The target is a DUF6894 domain-containing protein from Methylobacterium, possibly a single domain of it.

Target sequence: MPVERYRFHCTDGEHAVIDRTGRWVRNPELIWSHAERVAREVMDSCGSQLDWSEWIVDIHDSKGRRAGMLNFTDVRDERQAA

Starting antibody Fv, numbered sequentially along its heavy (H:) and light (L:) chains: VH: EVQLVESGGGLVKPGGSLKLSCTASGFTFSSYYMSWVRQTPEKRLEWVAFINSIDGSIYYPDTVKGRFTISRDNAENTLYLQMSSLKSEDTAIYYCAREKNGRFTYWGLGTTLTVSS VL: DIQMTQSPSSLSASLGGRVTITCKASQDVRKNLAWYQHKPGKGPRLLIHYASRLQPGIPSRFSGSGSGRDYSFSISNLEPEDVATYYCLQNLYEYSFGAGTKLELK

Structure prediction before any mutation:
Amino acid sequence: MPVERYRFHCTDGEHAVIDRTGRWVRNPELIWSHAERVAREVMDSCGSQLDWSEWIVDIHDSKGRRAGMLNFTDVRDERQAA
Amino acid sequence: EVQLVESGGGLVKPGGSLKLSCTASGFTFSSYYMSWVRQTPEKRLEWVAFINSIDGSIYYPDTVKGRFTISRDNAENTLYLQMSSLKSEDTAIYYCAREKNGRFTYWGLGTTLTVSS
Amino acid sequence: DIQMTQSPSSLSASLGGRVTITCKASQDVRKNLAWYQHKPGKGPRLLIHYASRLQPGIPSRFSGSGSGRDYSFSISNLEPEDVATYYCLQNLYEYSFGAGTKLELK
Repeated sequence: MPVERYRFHCTDGEHAVIDRTGRWVRNPELIWSHAERVAREVMDSCGSQLDWSEWIVDIHDSKGRRAGMLNFTDVRDERQAA
Repeated sequence: EVQLVESGGGLVKPGGSLKLSCTASGFTFSSYYMSWVRQTPEKRLEWVAFINSIDGSIYYPDTVKGRFTISRDNAENTLYLQMSSLKSEDTAIYYCAREKNGRFTYWGLGTTLTVSS
Repeated sequence: DIQMTQSPSSLSASLGGRVTITCKASQDVRKNLAWYQHKPGKGPRLLIHYASRLQPGIPSRFSGSGSGRDYSFSISNLEPEDVATYYCLQNLYEYSFGAGTKLELK
């Protein structure tokens, strides 16, 4: 499978954490697991108790097209998943 | 108060061109993704153009790709839609829409394009 | 390209009643689905996003549910101002609207 660079921007519609580097992804189904990791990293860095209800991971493909959106509220707590 | 005011609609013959404008106020225009969405005479809603605020990436559905060009002027708080090679199926009310998190949160009142012989 | 099948195309219901509108996506949209109200001479109004989340200022008699490919929207305690055309929108890949449902009061 050809590798494609996706961008994983986090936003609440007014503020943004811009993914300036991107991620090379071989299997497009893996964009969702990477988006979950990105969301957790943002919440861990900024305070996981904060109100994240308006936040999404806005996933863009290599041409800048929206390839998906992941709502932060759907991100499973790693402590519970273990 | 968020306001979006479309203008530039009119009557055009098939094959013609027209440029729509949308003037924005009440928010930081440069920070928002913007789209054009149209309502056909059959009352269907169709998205026709998108421009993001992050890197200016643009995309269109296949139905208008190559014929329509979206652009923005952040200094004038204005969104544009340049339309060319117009067809009768492009007849619609054209709305300017502000996007938040993949959804159109504010819309203008629309401007009407009629493509007719 | 994601196709949205919205039904019914029209509804007639009594004041104070309840109506339900459905949208089925051609593929899983992962709750990336919104509901809009559209009245003539105005721009569409966002009611519900992410399948079930009510926009601020929208009365709680509007509700949404669903997951995967199958989504529902309901209005309870119908009021005269609810006369409108309602549309679903998927926003997972680009944007696709349902064909709309025209609501009228008896």

All structures and binding outcomes here are computed, not measured.

L:L92I + L:Y95K is likely an improvement. In CDR-L3, leucine 92 rests against target W32 and G68, while isoleucine keeps only G68, and nearby L:N32 gains a hydrogen bond to the backbone of target M69. L:Y95 hydrogen-bonds to target R66, whereas lysine puts a positive charge beside that arginine. This looks unfavorable, so the benefit may come from isoleucine, although this mutant cannot separate the two replacements. It becomes the parent, the design on which further mutants are built.

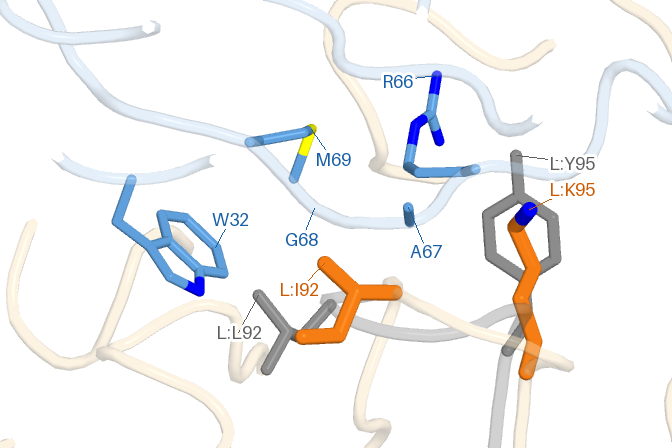
L:L92I and L:Y95K near target W32, R66, G68 and M69, with old side chains in gray, new ones in orange and target residues in blue. Only one of the repeated predictions is pictured each time, with dashes for its possible hydrogen bonds; the discussion ignores those that don't recur across predictions.

Note on H:N52V + H:Y59V + L:I92L: predicted binding goes down. In CDR-H2, H:Y59 lies along target K63, G64 and R65 and hydrogen-bonds to the backbone of the first two. Valine, short and without a hydroxyl, keeps only the R65 contact. H:N52 only grazes the target, and valine there makes no lasting contact. Leucine 92 regains target W32, but the bond from L:N32 to target M69 disappears. Any of the three could contribute to the loss, and the parent stays.

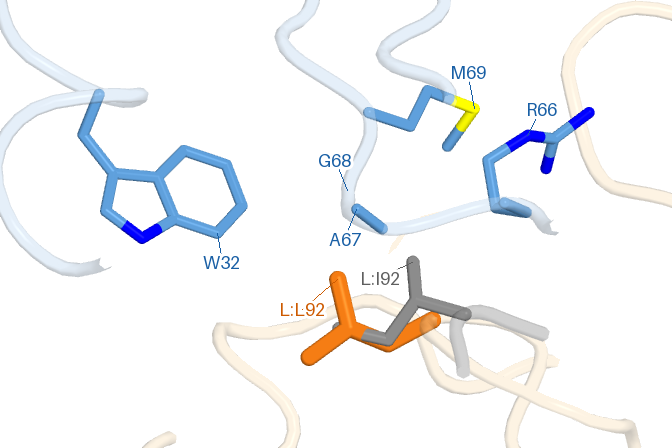
L:I92L beside target W32, R66, A67, G68 and M69.

Flag on H:Y32S: possible no-op for predicted affinity. This CDR-H1 tyrosine only brushes target G13 in the parent, so there seems little to lose when serine falls out of reach. A salt bridge appears between H:R98 and target E14, without a net benefit. The replacement is not kept.

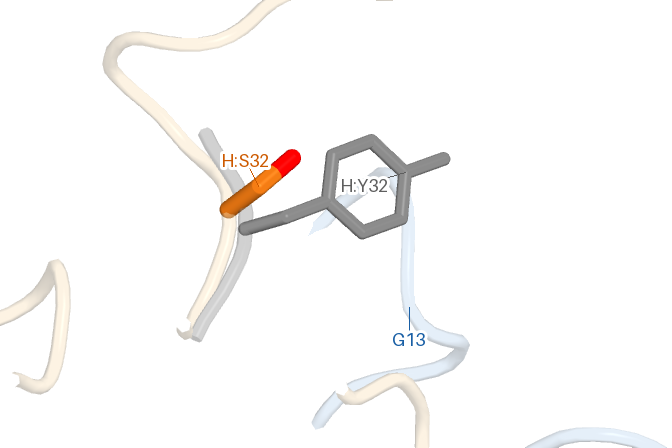
H:Y32S near target G13.

H:Y59W + L:R53L + L:N91Q is likely a large improvement. Tryptophan 59 gives up the tyrosine's backbone hydrogen bonds but still lies against target R65, where a broad ring suits the arginine side chain. In CDR-L2, leucine 53 loses the arginine's hydrogen bond to target T73 and hardly reaches N71. In CDR-L3, asparagine 91 only skims target R66, while the longer glutamine settles against M69.

Elsewhere, L:K31 gains a salt bridge with target D74, L:N32 meets target G68, and H:N101 trades a hydrogen bond to target G13 for packing against it. A closer fit around target G68 and M69 is a plausible explanation, but no single replacement can take the credit. All three pass into the new parent.

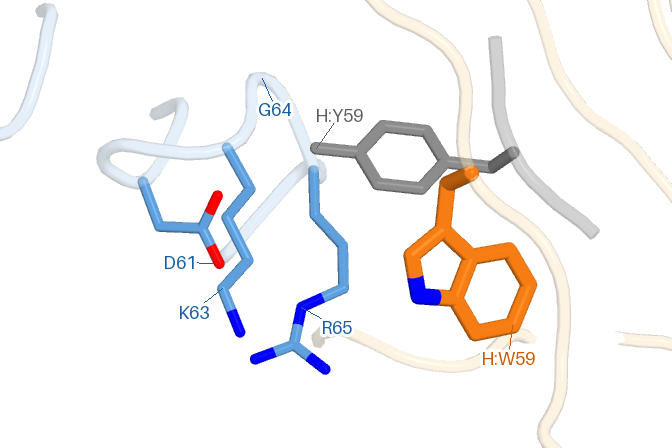
H:Y59W beside target D61, K63, G64 and R65.

Note on L:Y93E: predicted binding goes down sharply. This CDR-L3 tyrosine hydrogen-bonds to target Y6, nestles against D61, R65 and A67, and pairs its backbone with that of R66. Glutamate keeps only a faint touch on R65 and R66. An acid might seem a good match for two arginines, but it lacks the ring's packing surface and may be repelled by target D61. The parent keeps its tyrosine.

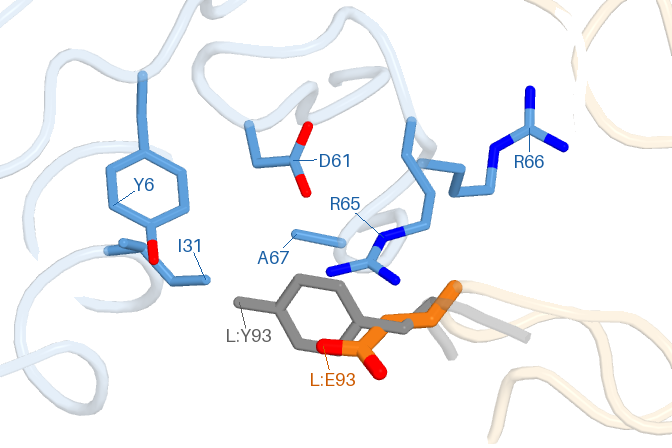
L:Y93E among target Y6, D61, R65, R66 and A67.

Flag on H:N101G: possible large loss of predicted affinity. This CDR-H3 asparagine hydrogen-bonds to the backbone of target D12 and E54 and fits against D12, G13 and I56. Glycine has no side chain to do this and makes only glancing contacts. The light chain suffers too, as L:N32 loses target G68 and L:Q91 loses M69. The small amide therefore seems to help seat both chains, and it is retained.

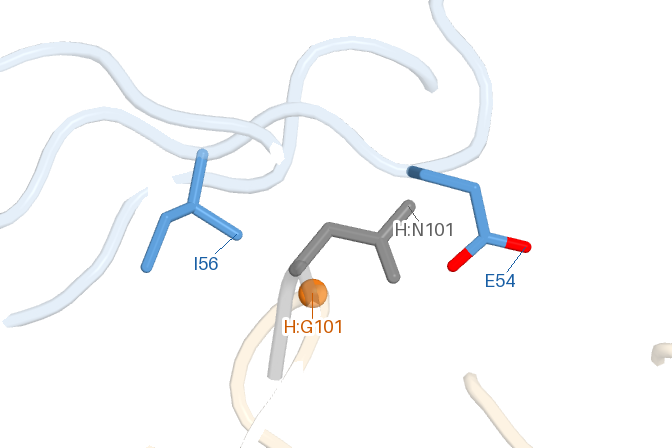
H:N101G near target E54 and I56, with the old binder laid onto the new pose.

H:K100I + L:Q91D is likely a major setback. Lysine 100 in CDR-H3 lies on target G13 and E14 and forms a salt bridge with E14, while uncharged isoleucine keeps only G13. Aspartate 91, shorter than glutamine, leaves target M69 and scarcely touches R66, much as asparagine does there. L:Y50 picks up a contact with M69, but H:N101 loses its hold on target G13. Either replacement could be costly, and neither is kept.

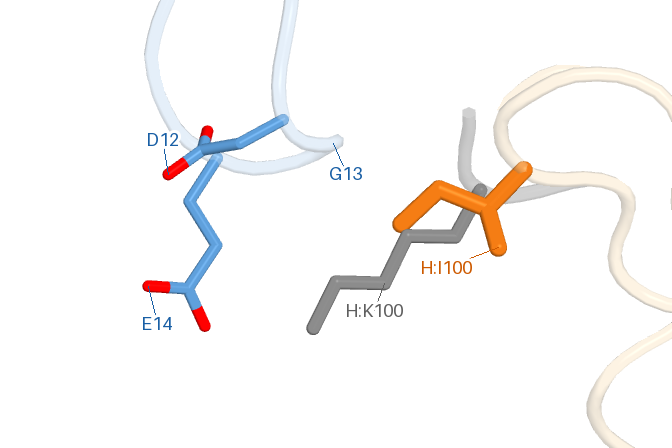
H:K100I beside target D12, G13 and E14.

Note on H:Y33L: predicted binding goes down. The CDR-H1 tyrosine rests on target H60, whereas leucine loses that contact and only brushes R66. The effect spreads: H:I54 comes off target H9, and H:N101 loses its bond to D12 and its packing on G13. The ring probably helps position the heavy chain on the target's strands in a way leucine cannot. The parent is unchanged.

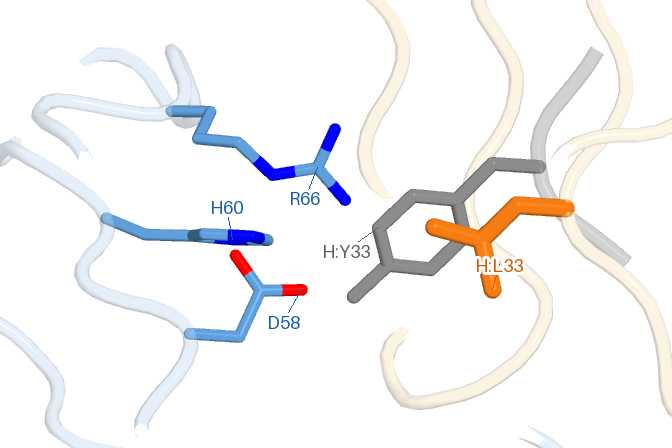
H:Y33L near target D58, H60 and R66.

Flag on H:R103N + L:N32Q + L:Y50R: possible large loss of predicted affinity. Asparagine 103 gives up the CDR-H3 salt bridge with target E54. In CDR-L1, glutamine 32 stays on target M69 but loses G68 and swaps the M69 backbone bond for one to N71. In CDR-L2, L:Y50 covers target L70, N71 and D74, hydrogen-bonding to the last two. Arginine bonds to N71 and T73 and pairs with D74, but leaves L70.

New salt bridges also join H:K100 to target E54 and L:E94 to target R65, while L:R30 loses its bridge to target E29 and H:N101 loosens. The new charge pairs apparently do not make up for what is lost, though the blame cannot be divided. The mutant is dropped.

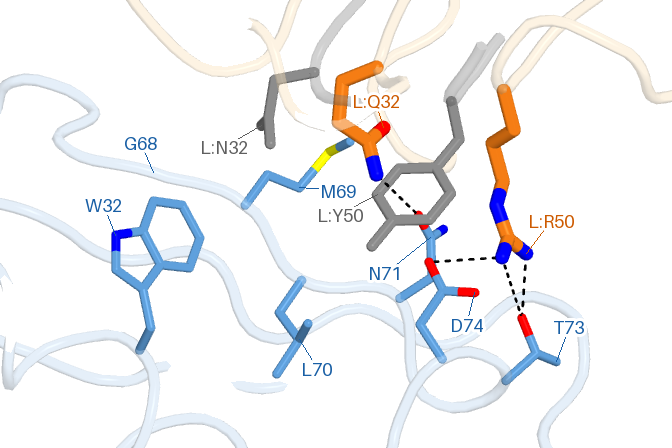
L:Y50R and L:N32Q along target G68, M69, L70, N71, T73 and D74.

H:I54L + L:Y93T is likely a major setback. At position 54 in CDR-H2, leucine touches target H9 and I18 just as isoleucine does. Threonine 93 loses the tyrosine's whole network and only grazes target R66, its hydroxyl presumably too close to the backbone to reach Y6. Given the result for L:Y93E, the missing ring is the likelier cause. Neither replacement carries forward.

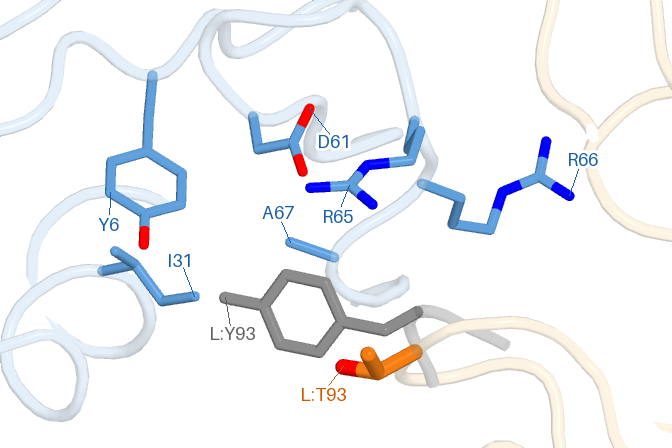
L:Y93T among target Y6, D61, R65, R66 and A67.

Note on L:I92L: predicted binding goes down sharply. In this parent, isoleucine packs against target W32, and leucine keeps that contact and adds A67. However, L:Y50 loses target L70 and L:Q91 loses target M69. The residue's own contacts do not explain the drop. Isoleucine branches closer to the backbone and may hold CDR-L3 in a shape that suits its neighbors. This single replacement supports a role for isoleucine in the first mutant's gain, and L:I92 stays.

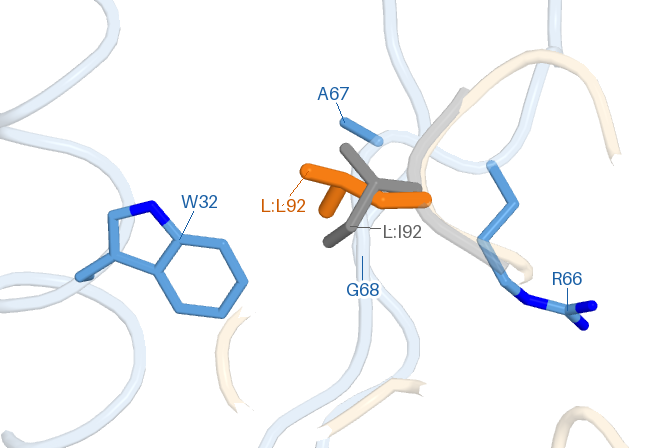
L:I92L beside target W32, R66, A67 and G68.

Flag on H:I54V + H:K100Y + L:N32L: possible large loss of predicted affinity. The modelled complex is too uncertain for its contacts to be read. The replacements shorten the side chain on target H9 and I18, remove the charge that pairs with E14, and take away the amide that bonds to the M69 backbone. Which matters most is unknown, and the parent stands.

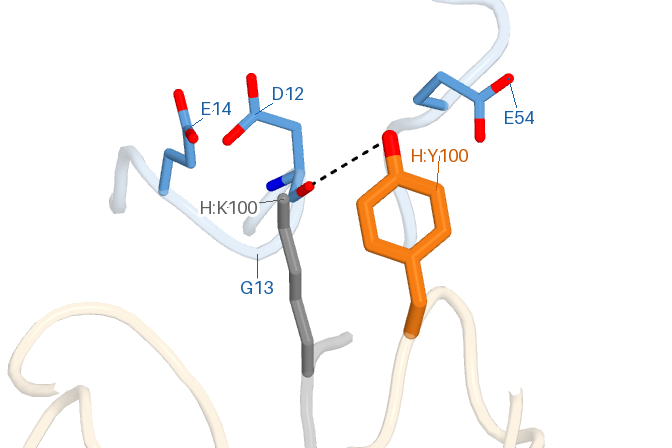
H:K100Y with target D12, G13, E14 and E54.

H:I54F + H:S57D + L:Y50I is likely a major setback. Phenylalanine 54 keeps target I18 but shifts from H9 to T11 and A16. Serine 57 in CDR-H2 sits against target G64, which aspartate hardly touches. Isoleucine 50 keeps only packing on target N71, losing L70, D74 and the tyrosine's hydrogen bonds. H:K100 and H:N101 also slip off target G13, though H:N101 makes new contacts with E54. Bulk, added charge or the lost tyrosine could each be responsible, and none of the replacements is adopted.

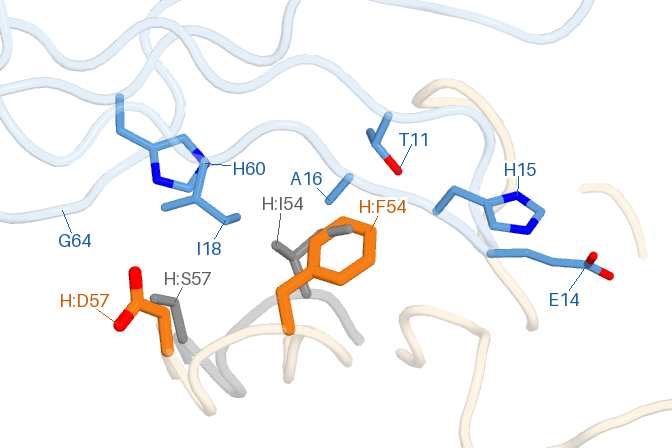
H:I54F and H:S57D near target T11, A16, I18, H60 and G64, with the old binder laid onto the new pose.

Note on L:K95Y: predicted binding goes up. Restoring the starting tyrosine removes the positive charge next to target R66 and brings back the hydrogen bond to it. L:Y93 now packs against R66 as well. A neutral hydroxyl that can accept a hydrogen bond appears to suit this arginine better than lysine does, which suggests the first mutant gains despite L:Y95K. This mutant becomes the parent.

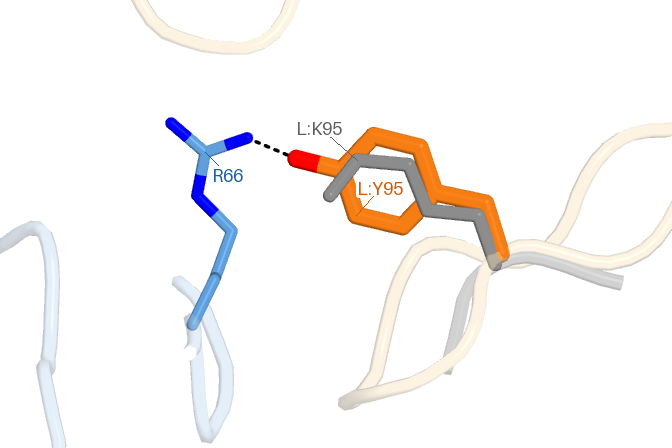
L:K95Y beside target R66.

Flag on H:I58T + H:F104Y: possible no-op for predicted affinity. Position 58 in CDR-H2 and position 104 in CDR-H3 make no lasting target contact before or after, so the added hydroxyls seem to have no partner there. H:W59 gains a contact with target G64, to no clear effect. The parent stays.

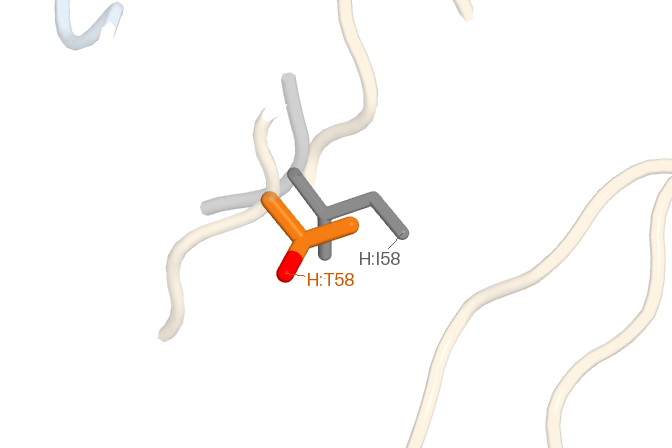
H:I58T, with no target residue close enough to be drawn.

H:F104Y + L:V29I is likely a wash. Position 104 again stays off the target, as does position 29 in CDR-L1 with either side chain. These conservative replacements appear tolerated but offer the target nothing new, and neither is kept.

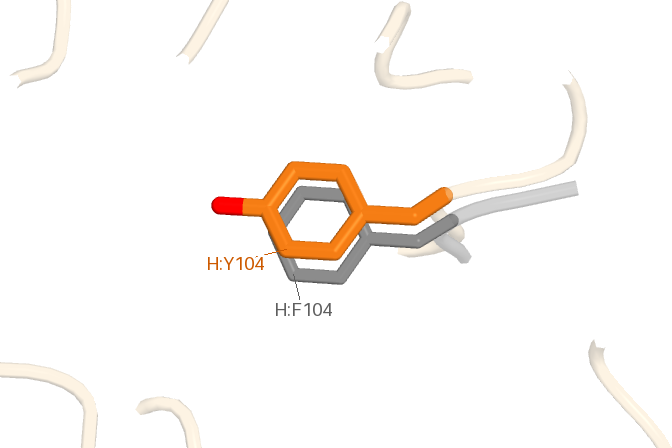
H:F104Y, with no target residue close enough to be drawn.

The best design overall is the parent produced by L:K95Y, which differs from the start by H:Y59W + L:R53L + L:N91Q + L:L92I. Its interface is modelled with confidence, and it is predicted to bind far better than the starting Fv.

Final sequence: VH: EVQLVESGGGLVKPGGSLKLSCTASGFTFSSYYMSWVRQTPEKRLEWVAFINSIDGSIWYPDTVKGRFTISRDNAENTLYLQMSSLKSEDTAIYYCAREKNGRFTYWGLGTTLTVSS VL: DIQMTQSPSSLSASLGGRVTITCKASQDVRKNLAWYQHKPGKGPRLLIHYASLLQPGIPSRFSGSGSGRDYSFSISNLEPEDVATYYCLQQIYEYSFGAGTKLELK

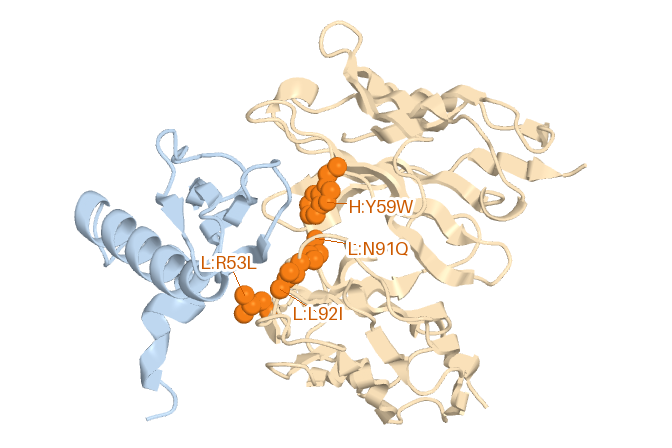
The whole final complex, with the target in pale blue, the binder in pale orange and the side chains that differ from the start as orange spheres.

Against this target, the predictions favor a binder that follows the stretch from R65 to N71 while also holding the loop at D12 and G13. Single replacements give the firmest evidence. They favor tyrosine at L:93 against target Y6, D61 and R65 to A67, a small amide at H:101 for the backbone of target D12 and E54, and isoleucine over leucine at L:92 by target W32. They also favor tyrosine at H:33 on target H60 and at L:95 beside target R66.

Support for the rest comes from combined replacements and modelled contacts. It points to a large aromatic at H:59 on target R65, L:Q91 and L:N32 at target M69, L:Y50 across target L70, N71 and D74, and an aliphatic side chain at H:54 on target H9 and I18. Opposite charges complete the interface, with H:E99 facing target R66, H:K100 near E14, H:R103 at E54, and L:R30 and L:K31 at E29 and D74.

The predictions weigh against a positive charge beside target R66, against stripping the side chain from H:101, and against trading well-packed tyrosines for smaller or charged residues. Even a swap between isomers can be costly within the interface, while the replacements tried at its margin or away from it change little.